Side-chain edits in an antibody Fv designed against a bacterial cupin domain protein

Target, a bacterial cupin domain-containing protein: MKTAAAQMNVSAAHACHGGTGSLVCREVHGDYTRPEAGIKFVHDDVLPPGASIGEHRHDGDEEFYYILEGSGEMTLDDETVAVQAGDFCFTRSGHRHSLRNTGTLPLRLLVVCAKN

Starting Fv, heavy chain (HC) and light chain (LC): VH: QVQLQQSDAELVKPGASVKISCKASGYTFRFYQIHWVKQKPEQGLEWIGYIDLDEGQIKYNEKFKGKATLTADKSSSTAYMQLNSLTSEDSAVYFCKMSLISYWGQGTTLTVSS VL: DIVMTQSQKFMSTSLGNRVSVTCKASQNVAAFIAWFQQKPGQSPKTLIYSTSFRFSGVPDRFTGSGSGTDFTLTINNVQSEDLAEYFCQQYLDPPLTFGGGTKLEIK

Predicted structure:
């Protein structure tokens, strides 16, 4: 199956997971009609300067962020780490993460969430 | 195709309440925010607030706290906005919309007249 | 609150011309600007998001540009169906705020 870029839904949400500011989300893939599917979604997300995805815990799934553009600060459980374009951050079920754009440019990332 | 279908125009008396509905189709309702906007010809567009159906949070513009109450019924994919203690200043067209920047409903005209 | 200012309330042009609608934010909104078109008697439609990206189904004669506080919607080769009011909106942080609108007339 192919989804053309022009057919992808684009949305924006305020305070994602209790974070600050807004998040622009392009839905690259979302298969919410087949509960047996392993991949829950794939998003191409943009955080403006100062915005964040709030800290949250994964349960029954796992998720990675692949940083495409910009830089920021991520929490991984109790650890805070800097991230930049090309970095990969993986959060397994039972663990927590957050991401904040600490820079002055847009922070763009690929988000993939999979059931486990 | 994404569609937001709002309830019909309302003519009501001052002091009454009204509940405007917004039925969504063509996307997964529970994953997105529904925003509400007021439009008066001379005053332009005003953001009222949103209800987040994924995380459950509700955010209001301070100007509309106490005036507007946002709710939703996930089983019918329908969002609602109740407006209380109506006055002539509440006469406007009200829109629902999917997310901050996406699709708009057709609008619901509210006329408050004695 | 972030104030969005559209200094021109009315504009008039002819078919085939190029027209630019401007919008100024009271503070830096990075690229988080949308443009909406509202034809008489209709609901608004999203034209542009993130300053320069066209929403689904929008003709390529609509383009957006700018950054920070100064933004422009450009309509090339104006068509009769472009008779509408155009609004900018910032969506960096609530309360979401809209420009006052620019009504485009076609002679």
């Amino acid at each position: 199956m192919k989804t053309a870029a022009a057919q992808m839904n684009v949305s924006a949400a305020h305070a994602c997971h209790g974070g600050t500011g807004s998040l622009v989300c392009r839905e690259v893939h979302g298969d919410y009609t087949r509960p047996e599917a392993g991949i829950k979604f794939v998003h191409d997300d943009v955080l403006p300067p100062g915005a964040s995805i709030g800290e949250h815990r994964h349960d029954g799934d796992e998720e990675f962020y692949y940083i495409l553009e910009g830089s920021g600060e991520m929490t991984l459980d109790d650890e805070t780490v800097a991230v930049q374009a090309g970095d990969f951050c993986f959060t397994r079920s039972g663990h927590r993460h957050s991401l904040r754009n600490t820079g002055t440019l847009p922070l763009r990332l690929l988000v993939v969430c999979a059931k486990n | 195709q994404v569609q937001l279908q709002q309830s019909d125009a309302e003519l009501v008396k001052p002091g009454a309440s009204v509940k405007i509905s917004c039925k969504a189709s063509g996307y997964t309702f529970r994953f997105y925010q529904i925003h509400w906007v007021k439009q008066k010809p001379e005053q332009g567009l005003e953001w009222i607030g949103y209800i987040d159906l994924d995380e459950g949070q509700i955010k209001y513009n301070e100007k509309f706290k106490g005036k507007a109450t946002l709710t939703a019924d996930k089983s019918s994919s329908t969002a609602y906005m109740q407006l209380n203690s109506l006055t002539s200043e509440d006469s406007a067209v009200y829109f629902c919309k999917m997310s901050l920047i996406s699709y708009w409903g057709q609008g619901t005209t509210l006329t408050v007249s004695s | 609150d972030i104030v969005m200012t559209q200094s021109q309330k009315f504009m008039s042009t002819s078919l085939g011309n190029r027209v630019s609608v401007t919008c100024k934010a009271s503070q830096n909104v990075a690229a988080f600007i949308a443009w909406f078109q509202q034809k008489p008697g209709q609901s608004p439609k999203t034209l542009i998001y993130s300053t320069s990206f066209r929403f689904s189904g929008v003709p390529d004669r609509f383009t957006g540009s700018g950054s920070g506080t100064d933004f422009t919607l450009t309509i090339n080769n104006v068509q009769s169906e472009d008779l509408a009011e155009y609004f900018c909106q910032q969506y960096l942080d609530p309360p979401l705020t809209f420009g006052g609108g620019t009504k485009l007339e076609i002679k």

The site centers on the target's Val10 to His17, a strand that runs into a loop. HC residues 99 to 102, in CDR-H3, lie along the strand, while CDR-H2 meets His14 to His17. The LC reaches Val10, His14 and a neighboring surface that includes Ser22, Val24 and Pro48. Binder residues are marked HC or LC, unmarked residues belong to the target, and numbering is sequential along each chain. All structures and binding outcomes here are computed, and none comes from an experiment.

1. LC A30W enlarges a CDR-L1 alanine that has no steady contact with the target. The candidate is a better predicted binder than the start and becomes the working design. LC Trp30 rests against Pro49, although HC Tyr50 loses its hydrogen bond to the His14 backbone. The indole probably helps by covering a proline ring that alanine is too short to reach.

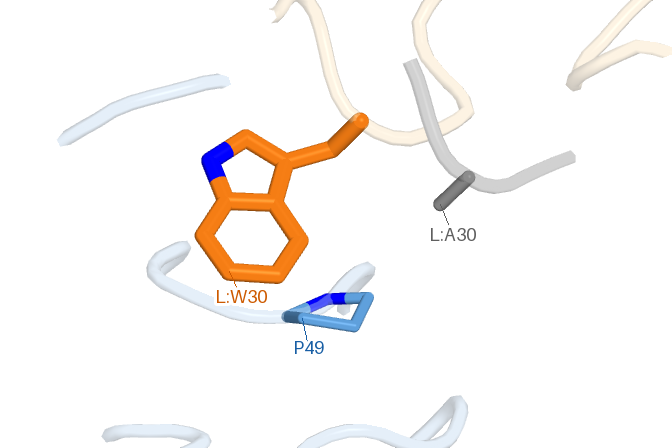
LC A30W near Pro49, with the old side chain in gray, the new one in orange and target residues in blue. Here and below, any dashes link polar atoms that lie close in one sampled model; the text follows the consensus of the predictions, so the two can differ.

2. HC S99D changes a CDR-H3 serine that touches Ser11 and Ala12 and hydrogen-bonds to the Ala12 backbone. The edit is expected to enhance affinity and is kept. HC Asp99 makes the same contacts, while LC Trp30 gains Leu105 and Pro106 and CDR-H1 loses its links to the target's Glu27 and Tyr32. A carboxylate may accept the backbone hydrogen bond more strongly, but the contacts alone do not explain the gain.

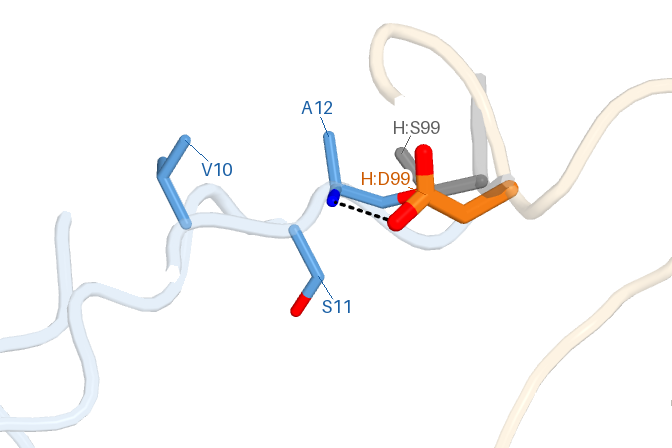
HC S99D beside Val10, Ser11 and Ala12.

3. LC Y91F removes the hydroxyl from a CDR-L3 tyrosine whose ring meets Ala12 and Val24 and whose backbone hydrogen-bonds to Ser22. This candidate scores above the working design and replaces it. LC Phe91 retains these contacts, and LC Tyr49 now reaches Arg26. A plain phenyl ring may suit these nonpolar neighbors because it has no hydroxyl to strip of water.

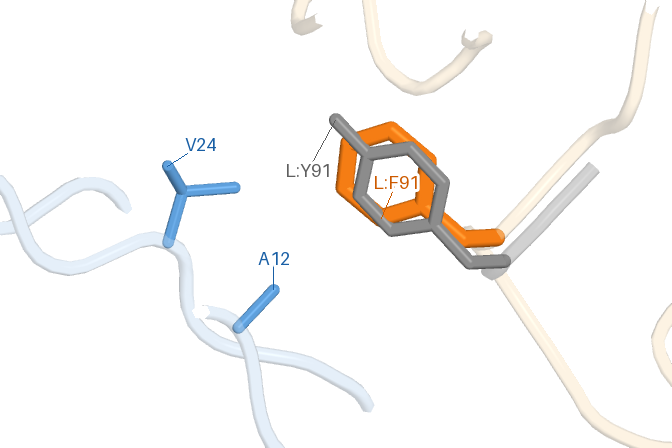
LC Y91F with Ala12 and Val24.

4. HC Y50L replaces a CDR-H2 tyrosine that, in the working design, lies against His14 and hydrogen-bonds to both its side chain and its backbone. The change is computed to be unfavorable and is dropped. HC Leu50 still touches His14 but cannot form those bonds. Their loss is the likely cost, which suggests that nonpolar contact alone is insufficient here.

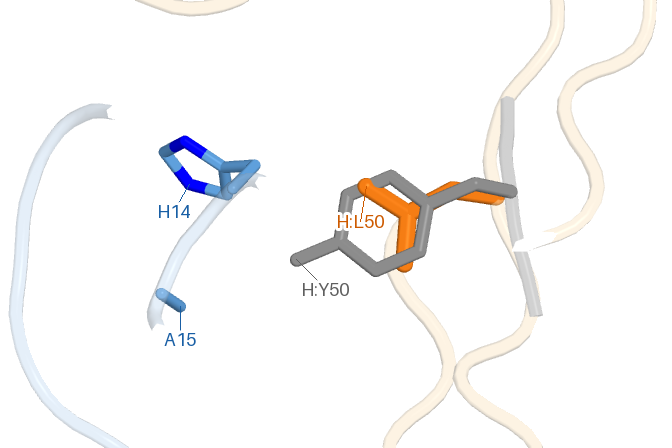
HC Y50L next to His14 and Ala15.

5. HC E55L and LC W30K are made together. HC Glu55 touches and hydrogen-bonds to His17, and LC Trp30 covers Pro49 and Pro106. The candidate is a much poorer predicted binder, and neither edit is kept. HC Leu55 meets His17 without the hydrogen bond, LC Lys30 keeps only Pro49, and HC Gln57 loses its bond to the Ala15 backbone. A flexible, charged lysine is plausibly a poor cover for prolines, but the penalty cannot be divided between the edits.

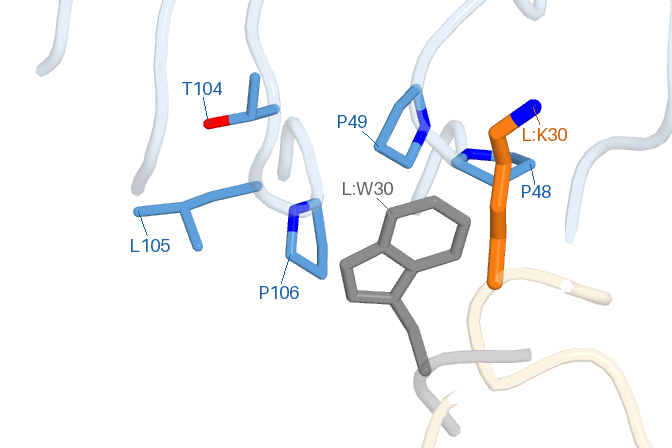
LC W30K with Pro48, Pro49, Thr104, Leu105 and Pro106.

6. HC L100A shortens a CDR-H3 leucine that contacts Ala12 and Ala13 and pairs with Ala12 through a backbone-to-backbone hydrogen bond. It scores below the working design and is set aside. HC Ala100 preserves the pairing but no longer reaches Ala13, and HC Ser102 loses its bond to the Val10 backbone. The position appears to need a larger side chain to fill the space along the strand.

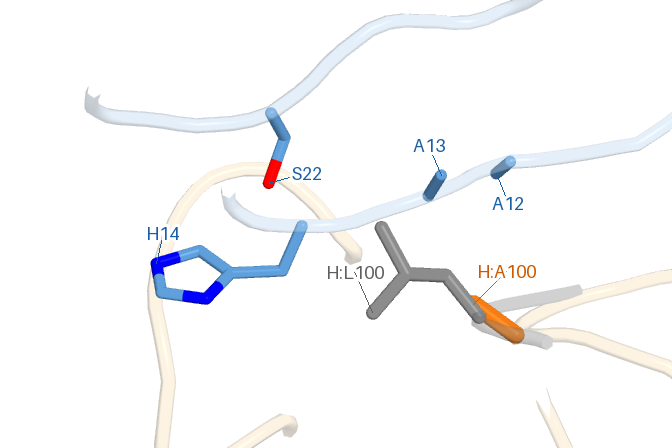
HC L100A alongside Ala12, Ala13, His14 and Ser22.

7. LC P94L exchanges a CDR-L3 proline that sits against His14. The result is a better predicted binder, which becomes the working design. LC Leu94 also contacts His14, while HC Lys59 leaves that histidine and LC Tyr49 gains a hydrogen bond to Arg26. Leucine may fit the imidazole more closely or let the loop relax, though the contacts do not settle the cause.

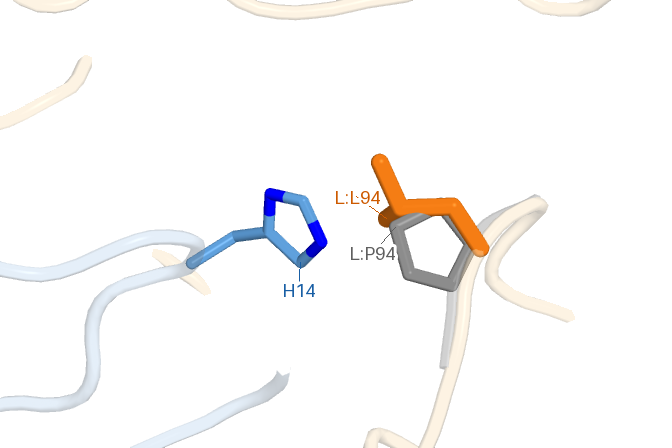
LC P94L beside His14.

8. LC S50P alters a CDR-L2 serine that only grazes Val24. The edit is expected to reduce affinity and is not retained. LC Pro50 brushes Val10 instead. Neighboring LC Tyr49 gives up Val24 and bonds to the Val10 backbone, while HC Tyr32 and HC Asp99 lose Ser11. The rigid proline may reshape the loop enough to disturb how the strand sits between the chains.

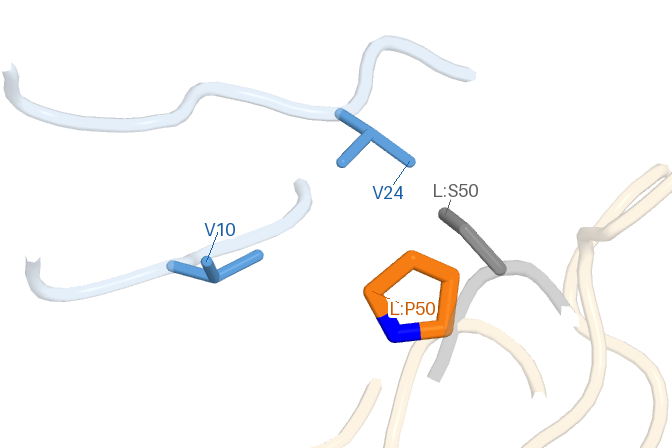
LC S50P with Val10 and Val24.

9. HC D99P replaces the aspartate that contacts Ser11 and Ala12 and hydrogen-bonds to the Ala12 backbone. The candidate scores far below the working design and is discarded. The binding pose shifts, with HC Pro99 touching only Ala12 and CDR-H1 making new contacts elsewhere. The backbone pairing of HC Leu100 disappears, as does the bond from HC Tyr50 to His14. Proline lacks the polar side chain that serine and aspartate offer, and it probably also bends CDR-H3 out of register with the strand.

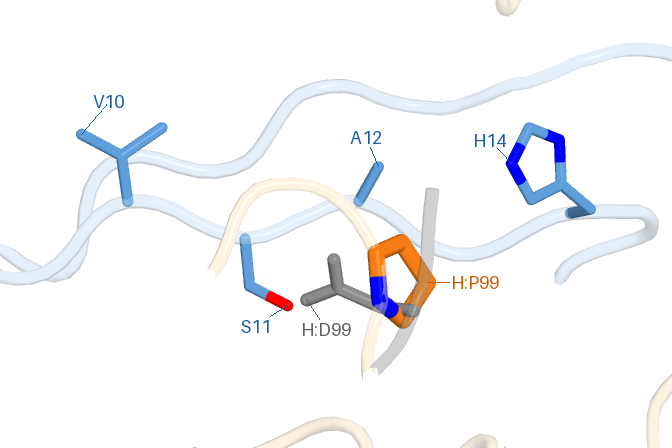
HC D99P near Val10, Ser11, Ala12 and His14.

10. LC L92I swaps a CDR-L3 leucine for its isomer, at a position that touches Pro48 and hydrogen-bonds through its backbone to Ser22. Predicted binding is essentially unchanged, so the leucine stays. LC Ile92 reproduces both interactions, and LC Trp30 extends to Thr104 and Leu105. Either branched nonpolar side chain seems adequate beside Pro48.

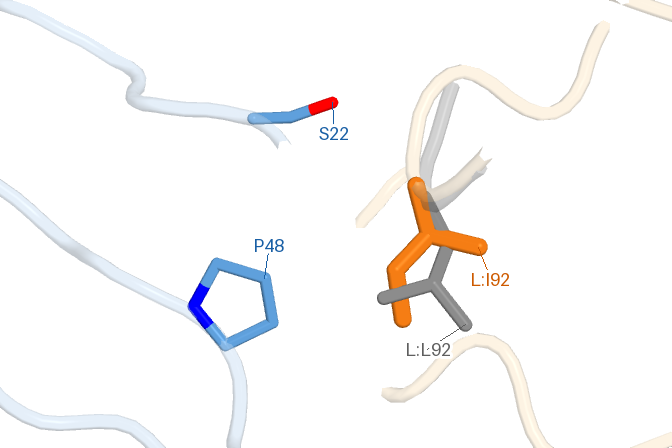
LC L92I with Ser22 and Pro48.

11. HC F31K/L100M combines edits in CDR-H1 and CDR-H3. HC Phe31 has no steady contact at this stage, while HC Leu100 spans Ala12 to His14 and pairs with the Ala12 backbone. The candidate scores level with the working design and is not adopted. HC Lys31 meets the target's Tyr32, and HC Met100 adds Ser22 to the leucine's contacts, but LC Tyr49 loses Val24 and its hydrogen bond to Arg26. The gains and losses may cancel, or each edit may matter little.

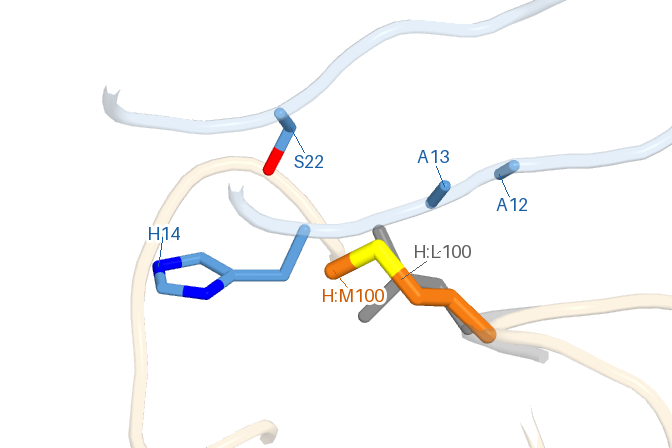
HC L100M with Ala12, Ala13, His14 and Ser22.

12. LC F91Y restores the hydroxyl to the ring beside Val24, at the residue whose backbone bonds to Ser22. This is computed to be unfavorable, and phenylalanine is retained. LC Tyr91 keeps both interactions, and LC Trp30 and LC Phe32 even gain contacts. The result agrees with candidate 3 and supports the inference that a hydroxyl is costly in this nonpolar setting.

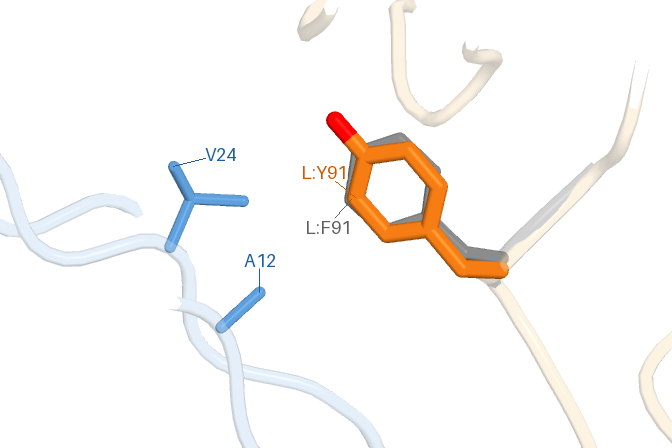
LC F91Y near Ala12 and Val24.

13. HC I101A trims a CDR-H3 isoleucine that rests against Ala12. The edit is expected to reduce affinity sharply and is rejected. HC Ala101 has no steady target contact, HC Leu100 loses His14, and LC Tyr49 loses Val24 and Arg26. The isoleucine probably both fills space beside the strand and supports nearby binder side chains, so it matters more than its modest direct contact suggests.

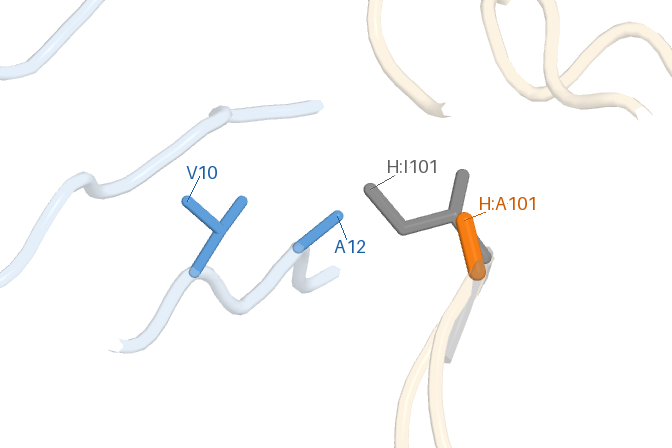
HC I101A beside Val10 and Ala12.

14. HC L100M is paired with LC T51A. HC Leu100 lies along Ala12 to His14, with its backbone bonded to Ala12, whereas LC Thr51 in CDR-L2 makes no steady contact. The candidate scores above the working design, and both edits are carried forward. HC Met100 keeps the leucine's contacts and again reaches Ser22, and LC Ala51 stays clear of the target. LC Tyr49 loses Val24 and its bond to Arg26, and LC Phe53 also slips off Arg26. Methionine's reach may help, or the alanine may act indirectly on its loop. Neither is tested alone, and the same methionine accompanies no gain in candidate 11.

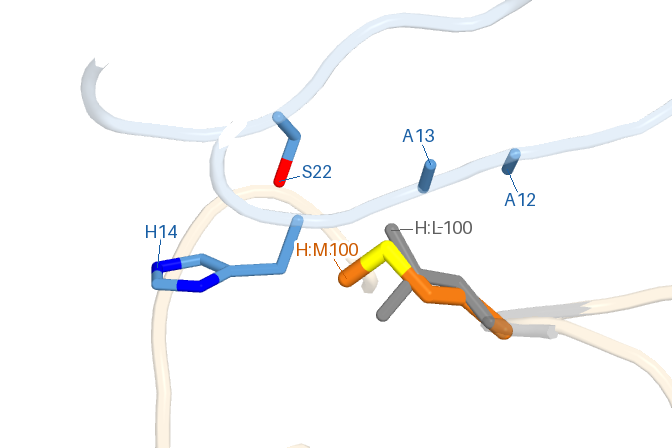
HC L100M alongside Ala12, Ala13, His14 and Ser22.

15. LC F53D/L92I changes a CDR-L2 phenylalanine that only skims Arg26, together with the leucine that meets Pro48 and bonds to Ser22. The pair is computed to be neutral and is not kept. LC Ile92 behaves as before, and LC Asp53 forms no steady contact, so no salt bridge to Arg26 appears. Elsewhere, LC Phe32 gains Leu47 and HC Asp99 loses its bond to Ala12. Given candidate 10, LC position 53 seems to contribute little with either residue.

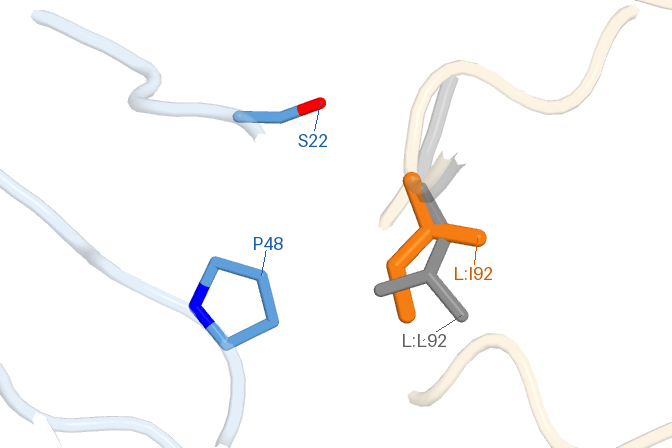
LC L92I beside Ser22 and Pro48.

16. HC E55T shortens the CDR-H2 glutamate that touches and hydrogen-bonds to His17. The candidate is neither a better nor a poorer predicted binder, and the glutamate remains. HC Thr55 touches His17 without the bond, which therefore appears dispensable. This hints that LC W30K drives the decline in candidate 5, although leucine at HC position 55 is never tested alone.

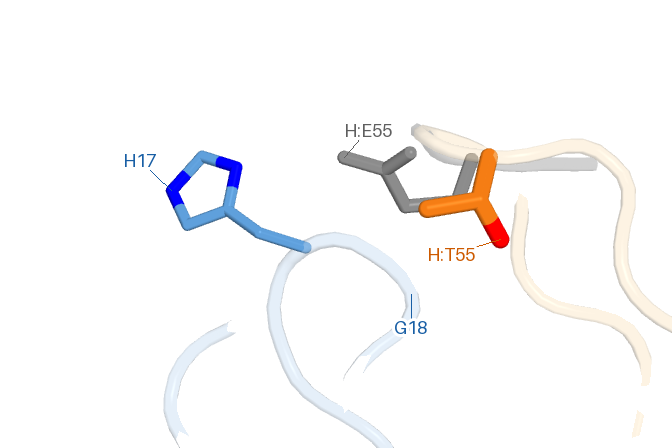
HC E55T with His17 and Gly18.

Candidate 14 is the best design overall, carrying HC S99D/L100M and LC A30W/T51A/Y91F/P94L. It is a far better predicted binder than the start, and its interface is modelled with confidence.

Final Fv: VH: QVQLQQSDAELVKPGASVKISCKASGYTFRFYQIHWVKQKPEQGLEWIGYIDLDEGQIKYNEKFKGKATLTADKSSSTAYMQLNSLTSEDSAVYFCKMDMISYWGQGTTLTVSS VL: DIVMTQSQKFMSTSLGNRVSVTCKASQNVWAFIAWFQQKPGQSPKTLIYSASFRFSGVPDRFTGSGSGTDFTLTINNVQSEDLAEYFCQQFLDLPLTFGGGTKLEIK

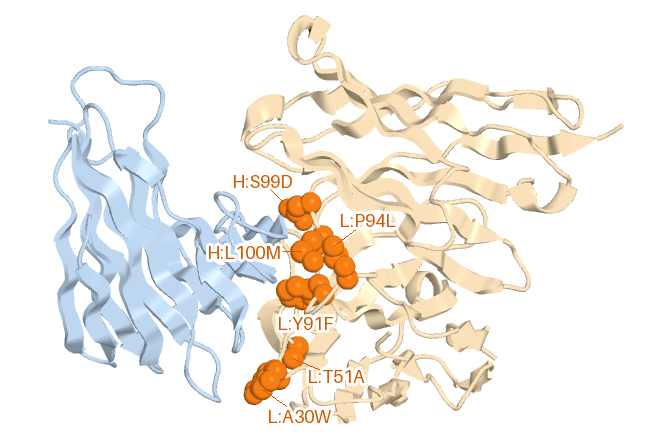
The final complex, with the target in pale blue, the binder in pale orange and side chains that differ from the start as orange spheres.

Against this target, the predictions favor a CDR-H3 held closely along the strand around Ala12. That calls for a small polar residue at HC 99, with aspartate ahead of serine, a long nonpolar side chain such as leucine or methionine at HC 100, and the bulk of isoleucine at HC 101. His14 is best served by the hydrogen-bonding HC Tyr50 together with leucine at LC 94. The predictions also favor tryptophan at LC 30, over Pro49 and Pro106, and phenylalanine at LC 91, near Ala12 and Val24.

There appears to be more latitude at LC 92, which takes leucine or isoleucine, at HC 55, which takes glutamate or threonine, and probably at LC 53. The changes computed to weaken binding, and so best avoided, are proline at HC 99 or LC 50, alanine at HC 100 or 101, leucine at HC 50, a ring hydroxyl at LC 91, and the combination of HC Leu55 with LC Lys30.